The target is the RES domain-containing protein from Rhodobacterales.
Target sequence: MRLWRLTKPEFLPALDGEGARLGGGTWNSPGQPMVYTSTSLALAALEVLVNLPAPQRQPGGLPKLVALAVEVDPALIADPGFPARQDVARSREAGDAWLLSAASLGLVVPSRVIPLERNILLNPRHPDMARVGITLTEPFVFDDRLSY
Starting binder, a minibinder of 78 residues: MYNESEKELLERLKNKAERFQYGIDKKKIDSKDPKTKKAKKKLKKISKDDNPSIKDIKEGLNLIKEVFYKFGLFAFEF

Predicted structure:
Amino acid sequence: MRLWRLTKPEFLPALDGEGARLGGGTWNSPGQPMVYTSTSLALAALEVLVNLPAPQRQPGGLPKLVALAVEVDPALIADPGFPARQDVARSREAGDAWLLSAASLGLVVPSRVIPLERNILLNPRHPDMARVGITLTEPFVFDDRLSY
Amino acid sequence: MYNESEKELLERLKNKAERFQYGIDKKKIDSKDPKTKKAKKKLKKISKDDNPSIKDIKEGLNLIKEVFYKFGLFAFEF
Repeated sequence: MRLWRLTKPEFLPALDGEGARLGGGTWNSPGQPMVYTSTSLALAALEVLVNLPAPQRQPGGLPKLVALAVEVDPALIADPGFPARQDVARSREAGDAWLLSAASLGLVVPSRVIPLERNILLNPRHPDMARVGITLTEPFVFDDRLSY
Repeated sequence: MYNESEKELLERLKNKAERFQYGIDKKKIDSKDPKTKKAKKKLKKISKDDNPSIKDIKEGLNLIKEVFYKFGLFAFEF
């Protein structure tokens, strides 16, 4: 299946989970690497947009990024059916436990931005990361109407 | 667009603050940078407030995001 990740050009190939280790995420504790992907490019764009600081959301401030198409075998993705709204601490605990157990390459998690949609976590330490492919690396520019 | 409760915002702030401190400790965030100092000052003010306002919590979150953006520590939130 095709998954999507947006990143800055200087962080390519961006599958080592270092951004989440240092910059944070809902599903991992500090020091734990994790790769965050979305089931659509539109969802990935919304996830980035809501996390931009205020100056970068204003006209002329939207960053120029790179879109990655990440190909993953769906059989390698577990879906435990997490609720759409869950405490951040419980999500972090679940993500940390999943990373440590190496139970699967991928994990289905709900989007807090679009609760009916899903993001996919990838464990960068999982042996099946060798089966992950990047099939598209393209410039991504937000439409100016997405700034305010 | 959903409005987060005060409890949810405070939990998100605590999570971001832990990652912010981790980035300082690993020297990925310059502790002497004016943006880093401003974020630290705001977090200290919030931690001393028994009942911080939603506006204060959101400002703290934004200041941390500005630091993360400056030092290239992008992450997604879900």
The structures and the effects on binding described here are all computed by a structural model; they are likely, but have not been verified by experiment.

Round 1 makes two replacements in the binder's first helix, Glu8 to Lys and Glu11 to Phe, and the pair is expected to be a weaker binder than the starting design, which remains the baseline. In the baseline, Glu8 forms a salt bridge with the target's Arg112, while Glu11 sits near the target's Asp87, a residue of the same charge. The model finds no trustworthy placement for the variant, so its new contacts cannot be read. Lys8 would bring a positive charge towards Arg112, which probably contributes to the loss, but the share due to Phe11 stays unknown.

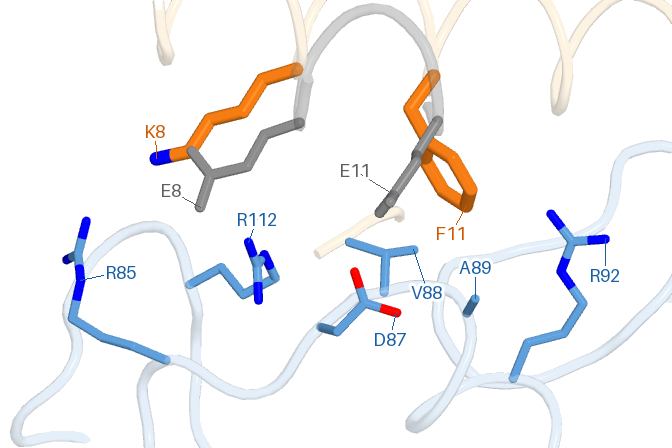
Close-up of Glu8 to Lys and Glu11 to Phe, with the old side chains in gray, the new ones in orange and target residues including Asp87, Arg92 and Arg112 in blue. Each close-up shows one of several predicted models, with close polar atoms joined by dashes; the discussion ignores those that don't recur across predictions.

Round 2 combines Lys65 to Arg, in the third helix, with Phe78 to Tyr, at the C-terminal end of the binder. The predicted binding is about level with the baseline, which is kept. Lys65 rests against the target's Asn51 and Pro53 and hydrogen-bonds to the backbone of Val50; Arg65 keeps the packing but not the hydrogen bond. Phe78 lies against the target's Tyr36, Glu47 and Asn119, and its own backbone hydrogen-bonds to Thr26. Tyr78 lies against Glu47 and Arg112 instead. Both replacements preserve the general character of the side chain, long and positive in one case and aromatic in the other, which may be why little changes.

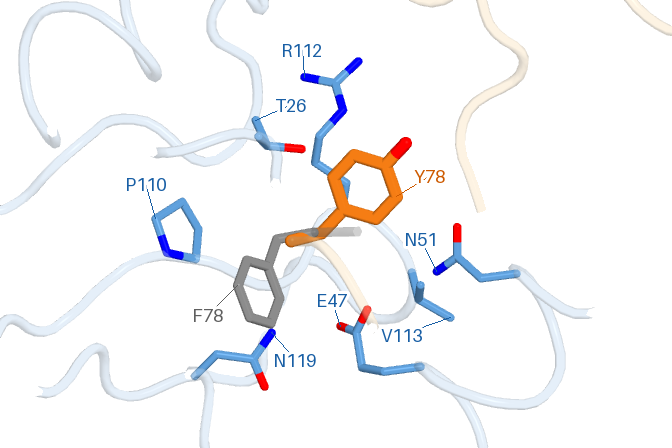
Close-up of Phe78 to Tyr, with target residues including Thr26, Glu47, Arg112 and Asn119.

Round 3 brings together Lys16 to Glu and Arg19 to Glu, both in the first helix, and Phe78 to Leu in the C-terminal tail. A predicted loss follows, and the baseline stands. Lys16 only grazes the target's Asn51, so it has little to give up. Arg19 does more: it lies along Gly23, Gly24, Gly25 and Pro30 of the target and hydrogen-bonds to the backbone of Gly25. Phe78 has the contacts described in round 2. The variant has no reliable modelled placement, and the three effects cannot be separated. Replacing an aromatic ring with the smaller Leu plausibly costs some packing.

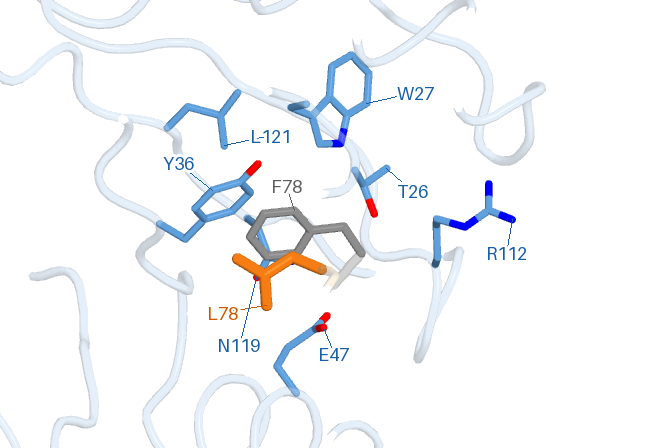
Close-up of Phe78 to Leu, with target residues including Thr26, Tyr36, Glu47 and Asn119.

In round 4, Glu18 becomes Gln and its first-helix neighbor Arg19 becomes Leu. This variant is expected to be a much weaker binder, and neither replacement is kept. Glu18 pairs with the target's Arg92 in a salt bridge, and Arg19 covers the glycine-rich loop as before. Again the model offers no dependable placement. Both replacements remove a charge, and Leu19 has no polar group in its side chain with which to hydrogen-bond to the loop's backbone, a likely part of the loss, though the two changes are not tested apart.

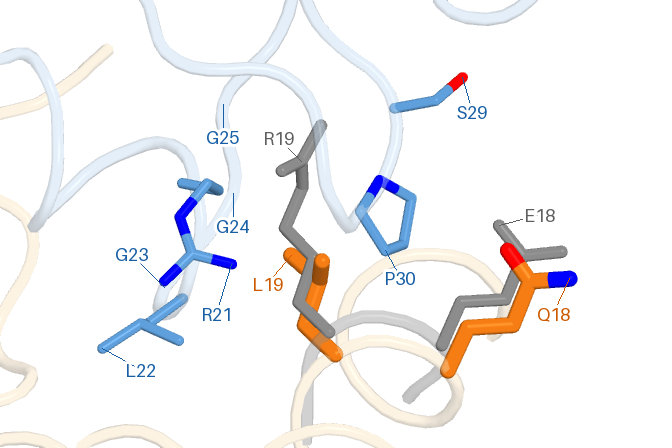
Close-up of Glu18 to Gln and Arg19 to Leu, with target residues including Gly23, Gly24, Gly25 and Pro30.

Round 5 pairs Glu8 to Asp in the first helix with Glu66 to Met in the third. It is a predicted gain, and the variant becomes the baseline. Asp8 retains the salt bridge with the target's Arg112. Met66 rests on Pro53 and Pro55 of the target, just as Glu66 does, but a hydrophobic side chain probably suits two prolines better than a charged one. Elsewhere, Glu11 now also touches Val88. The round does not show how the gain divides between the two replacements.

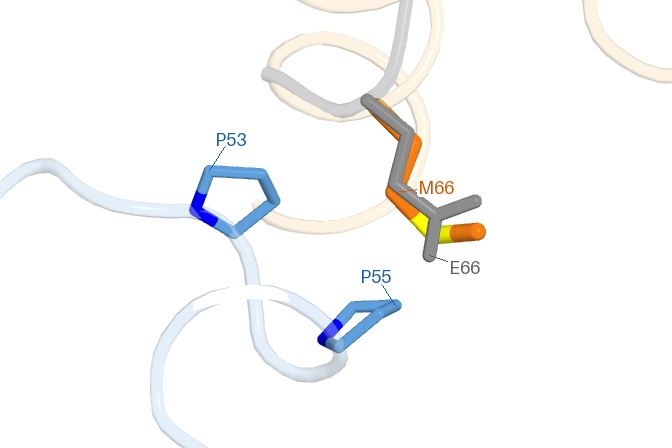
Close-up of Glu66 to Met beside the target's Pro53 and Pro55.

Round 6 is a single replacement, Lys16 to Tyr, in the first helix. It is expected to be a stronger binder and is carried forward. In the baseline, Lys16 merely skims the target's Gly23 and Gly24, whereas Tyr16 hydrogen-bonds to Asn51. The improvement comes despite losses nearby: Asp8 no longer pairs with Arg112, Asn15 drops a hydrogen bond to Arg92, and Arg19 moves its hydrogen bond from the backbone of Gly25 to that of Gly23. A likely reading is that a large aromatic side chain uses this spot better than Lys does.

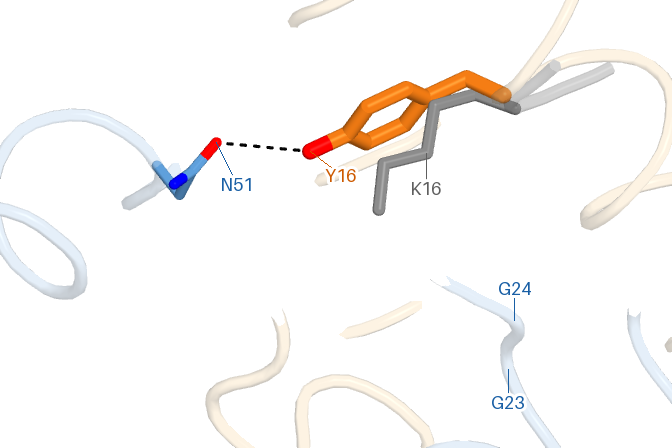
Close-up of Lys16 to Tyr, with the target's Gly23, Gly24 and Asn51.

Round 7 tests Leu73 to Ile, in the loop after the third helix, and the model expects a weaker binder, so the baseline keeps Leu73. Leu73 sits against the target's Leu22; Ile73 makes only marginal contact with Leu22 and Gly23. Phe74 next door also loses its packing on Asn51, although Lys65 regains its hydrogen bond to the backbone of Val50. Leu and Ile are equal in size and similarly hydrophobic, so the difference in shape probably matters here.

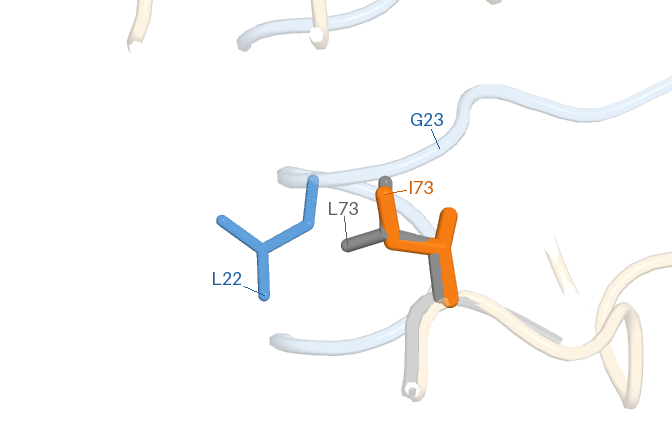
Close-up of Leu73 to Ile, with the target's Leu22 and Gly23.

Round 8 has three replacements: Asn62 to His in the third helix, and Phe74 to Tyr and Phe78 to Leu in the tail. Together they bring a large predicted loss, and none is adopted. Asn62 hydrogen-bonds to the backbone of the target's Ala54, Phe74 lies against Asn51 and Leu52, and Phe78 packs on Tyr36, Thr37, Glu47 and Asn119 while its backbone bonds to Thr26. With no reliable placement of the variant, the damage cannot be assigned to any one position.

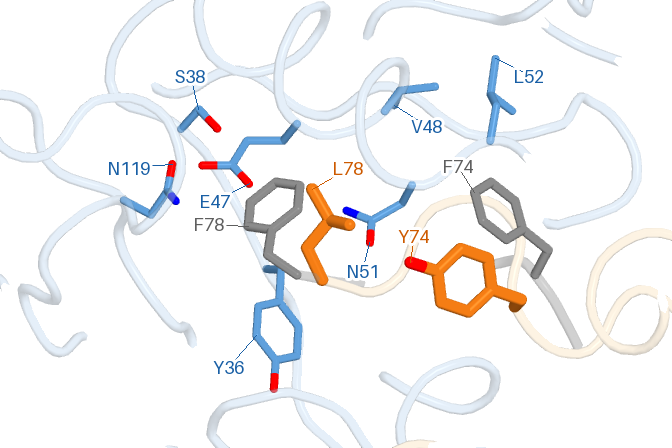
Close-up of Phe74 to Tyr and Phe78 to Leu, with target residues including Tyr36, Glu47, Asn51 and Leu52.

Round 9 replaces Tyr16 with Arg and nothing else. The computed binding is much weaker, and Tyr16 stays. Yet Arg16 still hydrogen-bonds to the target's Asn51, Asp8 regains its salt bridge with Arg112, and Arg19 gains hydrogen bonds to the backbones of Gly25 and Asn28 while giving up its contacts with Gly23. The listed contacts therefore do not account for so large a drop. The loss of the aromatic ring is one possible cause.

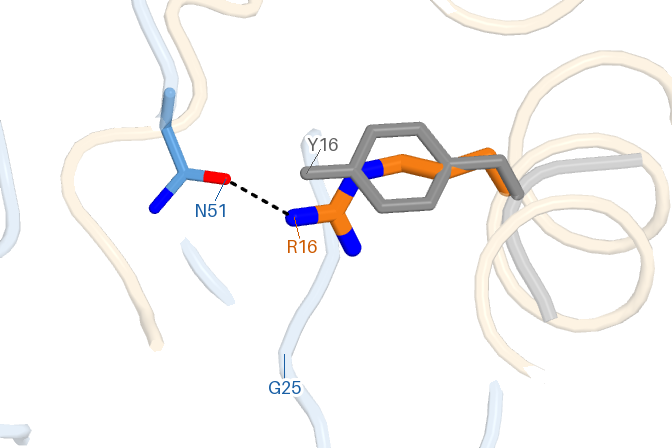
Close-up of Tyr16 to Arg, with the target's Gly25 and Asn51.

Round 10 joins Lys65 to Ser in the third helix with Glu77 to Leu and Phe78 to Tyr in the tail. This is predicted to bind far less well, and the baseline is unchanged. The binder shifts on the target. Ser65 keeps Pro53 but loses Asn51. Glu77 gives up a salt bridge with the target's Arg5, and Leu77 settles against Thr7 and Leu65. Tyr78 leaves the Thr26 and Tyr36 region for Lys8 and Phe11. Losing the charge that pairs with Arg5 is likely to hurt, but the three replacements cannot be weighed separately.

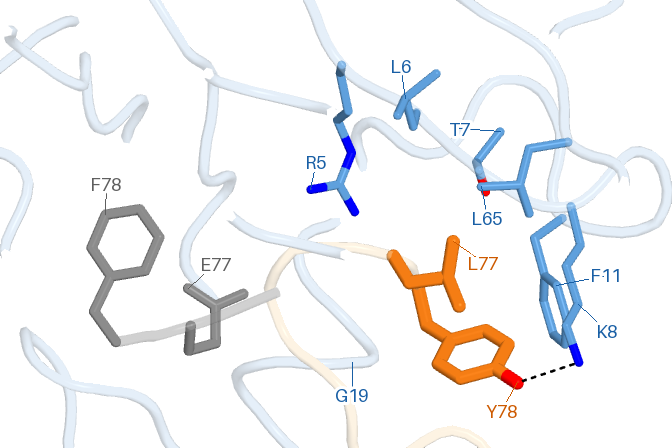
Close-up of Glu77 to Leu and Phe78 to Tyr, with the old binder laid onto the new pose and target residues including Arg5, Thr7, Lys8 and Phe11.

Round 11 takes Asp8 back to Glu and adds Tyr22 to Leu, both in the first helix, along with Lys65 to His in the third. A much weaker binder is expected, and all three are dropped. In this baseline Asp8 has no steady partner on the target, Tyr22 rests on Pro30, and Lys65 lies against Asn51 and Pro53. The variant cannot be placed with confidence. Leu22 lacks the aromatic ring that faces Pro30, a plausible cost, but the blame remains shared.

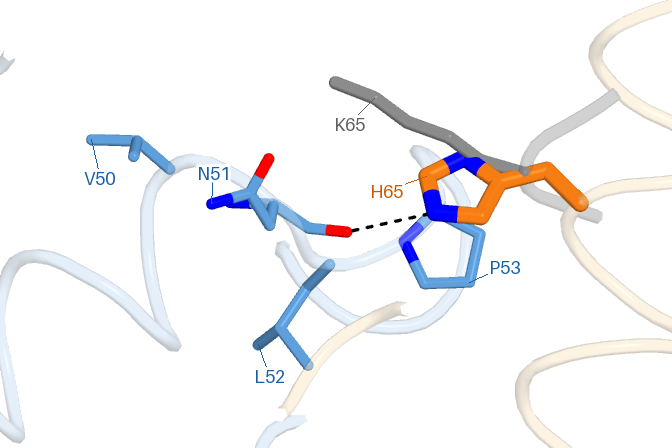
Close-up of Lys65 to His, with the target's Val50, Asn51, Leu52 and Pro53.

Round 12 changes only Lys65, to Asn, and the result is a large predicted loss; Lys65 is retained. Asn65 still touches the target's Pro53 and even hydrogen-bonds to the backbone of Asn51, but it no longer packs on Asn51. Asp8 meanwhile gains a salt bridge with Arg85. The new polar contacts evidently do not compensate in the model, and the likeliest reason is that Asn is too short to replace the long Lys chain.

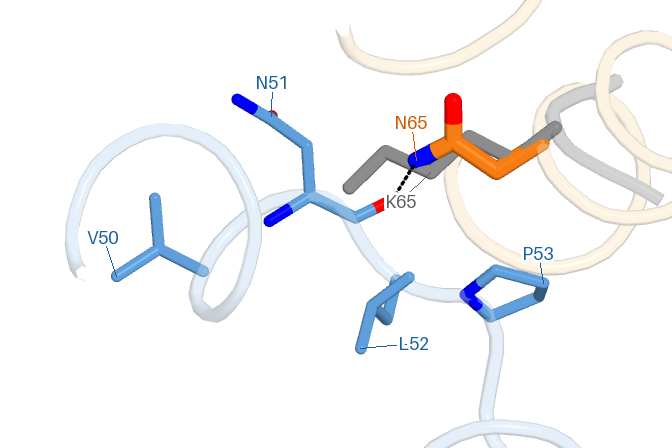
Close-up of Lys65 to Asn, with the target's Val50, Asn51, Leu52 and Pro53.

Round 13 makes two conservative replacements in the first helix, Glu11 to Asp and Arg19 to Lys. The pair is expected to be a weaker binder, and the baseline holds. Asp11 remains close to the like-charged Asp87 of the target and still touches Val88. Lys19 stays on Gly23, Gly24 and Pro30 and hydrogen-bonds to the backbone of Gly25, where Arg19 bonds to those of Gly23 and Gly24. Asp8 and Asn15 even gain partners in Arg112 and Arg92. These contacts offer no clear explanation for the loss.

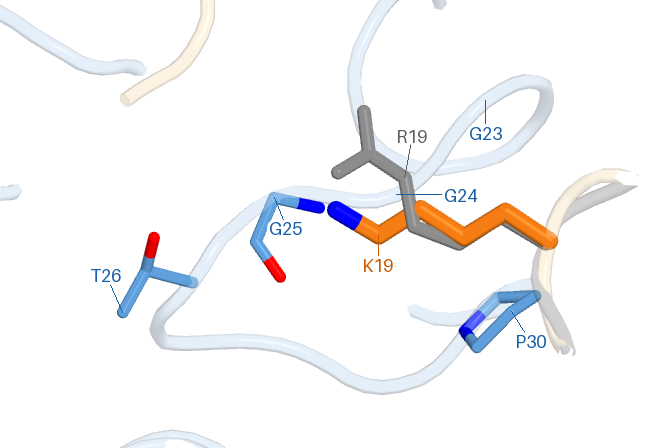
Close-up of Arg19 to Lys, with target residues including Gly23, Gly24, Gly25 and Pro30.

Round 14 puts polar side chains into the tail, Phe76 to Glu and Phe78 to Asn. It is a predicted loss, and both phenylalanines remain. Phe76 is buried among the target's Leu6, Thr7, Lys8, Val48 and Leu65, whereas Glu76 has only glancing contacts elsewhere. Asn78 stays near Thr26, Tyr36 and Glu47 but touches them lightly, and the backbone hydrogen bonds to Thr26 are gone. Exchanging hydrophobic rings for a charged and a polar side chain probably explains much of this, without showing which position costs more.

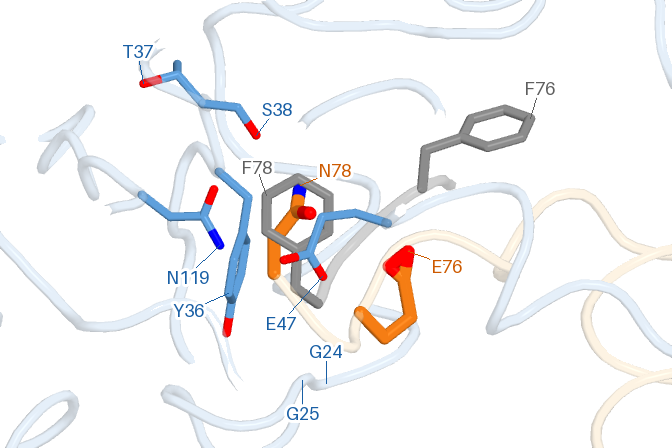
Close-up of Phe76 to Glu and Phe78 to Asn, with target residues including Gly24, Tyr36, Glu47 and Asn119.

Round 15 alters two positions in the third helix, Asn62 to Ser and Lys65 to Tyr. The model expects far weaker binding, so the baseline is not replaced. Asn62 holds the backbone of the target's Ala54 through a hydrogen bond, and Lys65 lies on Asn51 and Pro53. No confident arrangement of the variant emerges. Ser is shorter than Asn and Tyr lacks the charge of Lys, but the contacts cannot show which change matters more.

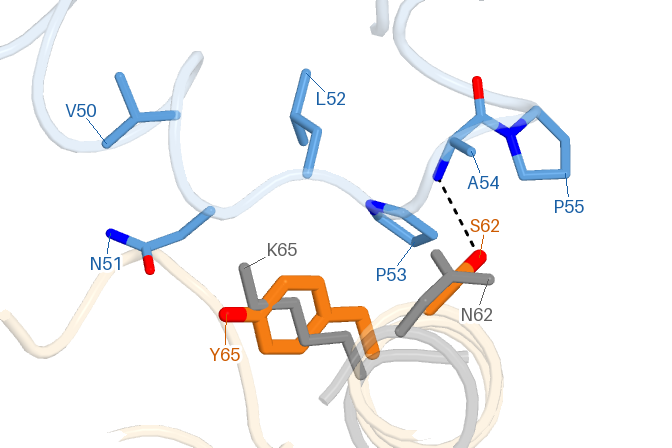
Close-up of Asn62 to Ser and Lys65 to Tyr, with target residues including Asn51, Pro53 and Ala54.

Round 16 combines Glu11 to Ser in the first helix with Phe68 to Met in the third. A stronger binder is expected, and both replacements join the baseline. Ser11 hydrogen-bonds to the target's Asp87 and rests on Val88, so a likely benefit is the removal of a negative charge beside Asp87. Met68 packs on Gly23, which Phe68 hardly reaches. Asp8 pairs with Arg112 again, while Tyr16 loses its hydrogen bond to Asn51 and Met66 its packing on Pro53. The two replacements share the credit.

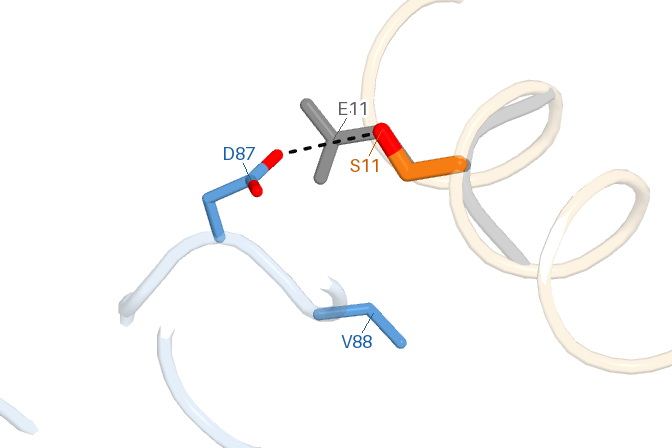
Close-up of Glu11 to Ser, with the target's Asp87 and Val88.

Round 17 introduces Ser5 to Asp and Glu18 to Asp in the first helix and Ala75 to Ile in the tail. The outcome is a predicted gain, and the variant becomes the baseline. Ser5 has no steady partner, while Asp5 forms a salt bridge with the target's Arg85. Asp18 keeps the one Glu18 makes with Arg92. Ala75 lies against Phe11 and Gly19; the larger Ile75 packs on Pro53 instead. Some contacts of Phe76 and one backbone hydrogen bond between Phe78 and Thr26 disappear. The added charge pairing at Arg85 is a reasonable partial explanation, but the three changes are not separated.

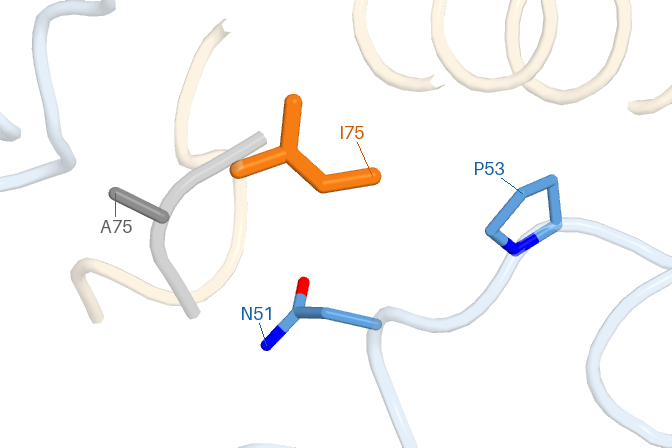
Close-up of Ala75 to Ile, with the old binder laid onto the new pose and the target's Asn51 and Pro53.

The best design overall is the one from round 17, expected to be a much stronger binder than the start. It carries Asp5, Asp8, Ser11, Tyr16, Asp18, Met66, Met68 and Ile75.
Final binder sequence: MYNEDEKDLLSRLKNYADRFQYGIDKKKIDSKDPKTKKAKKKLKKISKDDNPSIKDIKEGLNLIKMVMYKFGLFIFEF

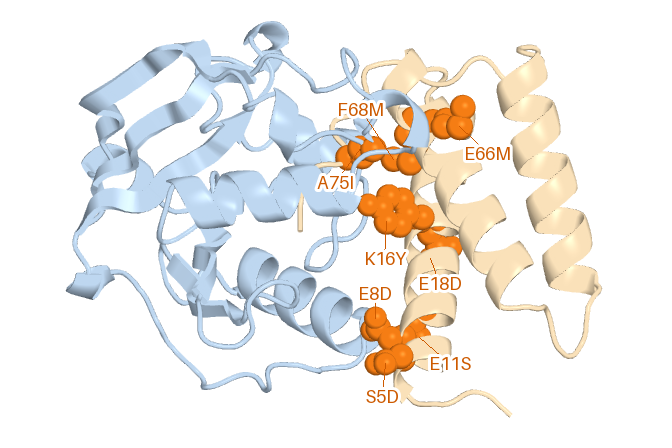
The whole final complex, with the target in pale blue, the binder in pale orange and the side chains that differ from the start as orange spheres.

Taken together, the predictions favor a binder whose first helix presents acids to the target's arginines: Asp5 to Arg85, Asp8 to Arg112 and Asp18 to Arg92. The pairing at position 8 comes and goes between rounds, so its weight is uncertain. Near Asp87, the small, uncharged Ser11 looks preferable to an acid, although it was tested only alongside other changes. Position 16 gives firmer guidance: single replacements favor Tyr over both Lys and Arg. Arg19 suits the loop from Gly23 to Pro30, and every variant with Glu, Leu or Lys there is predicted to be weaker, always in company with another change.

On the third helix, position 65 wants a long, positively charged side chain. Asn alone is costly, Arg is tolerated in combination, and variants containing Ser, His or Tyr do poorly. Asn62 is best left in place, and Met66 offers a hydrophobic surface to Pro53 and Pro55. In the tail, Leu73 is favored over Ile, and Phe76 and Phe78 call for hydrophobic, aromatic side chains. Tyr at 78 appears in one neutral and one much weaker combination, so it is no safe substitute. Glu77 is worth keeping for Arg5. The main things to avoid are positive charge facing the arginines, polar groups in the tail's hydrophobic contacts, and short side chains at position 65.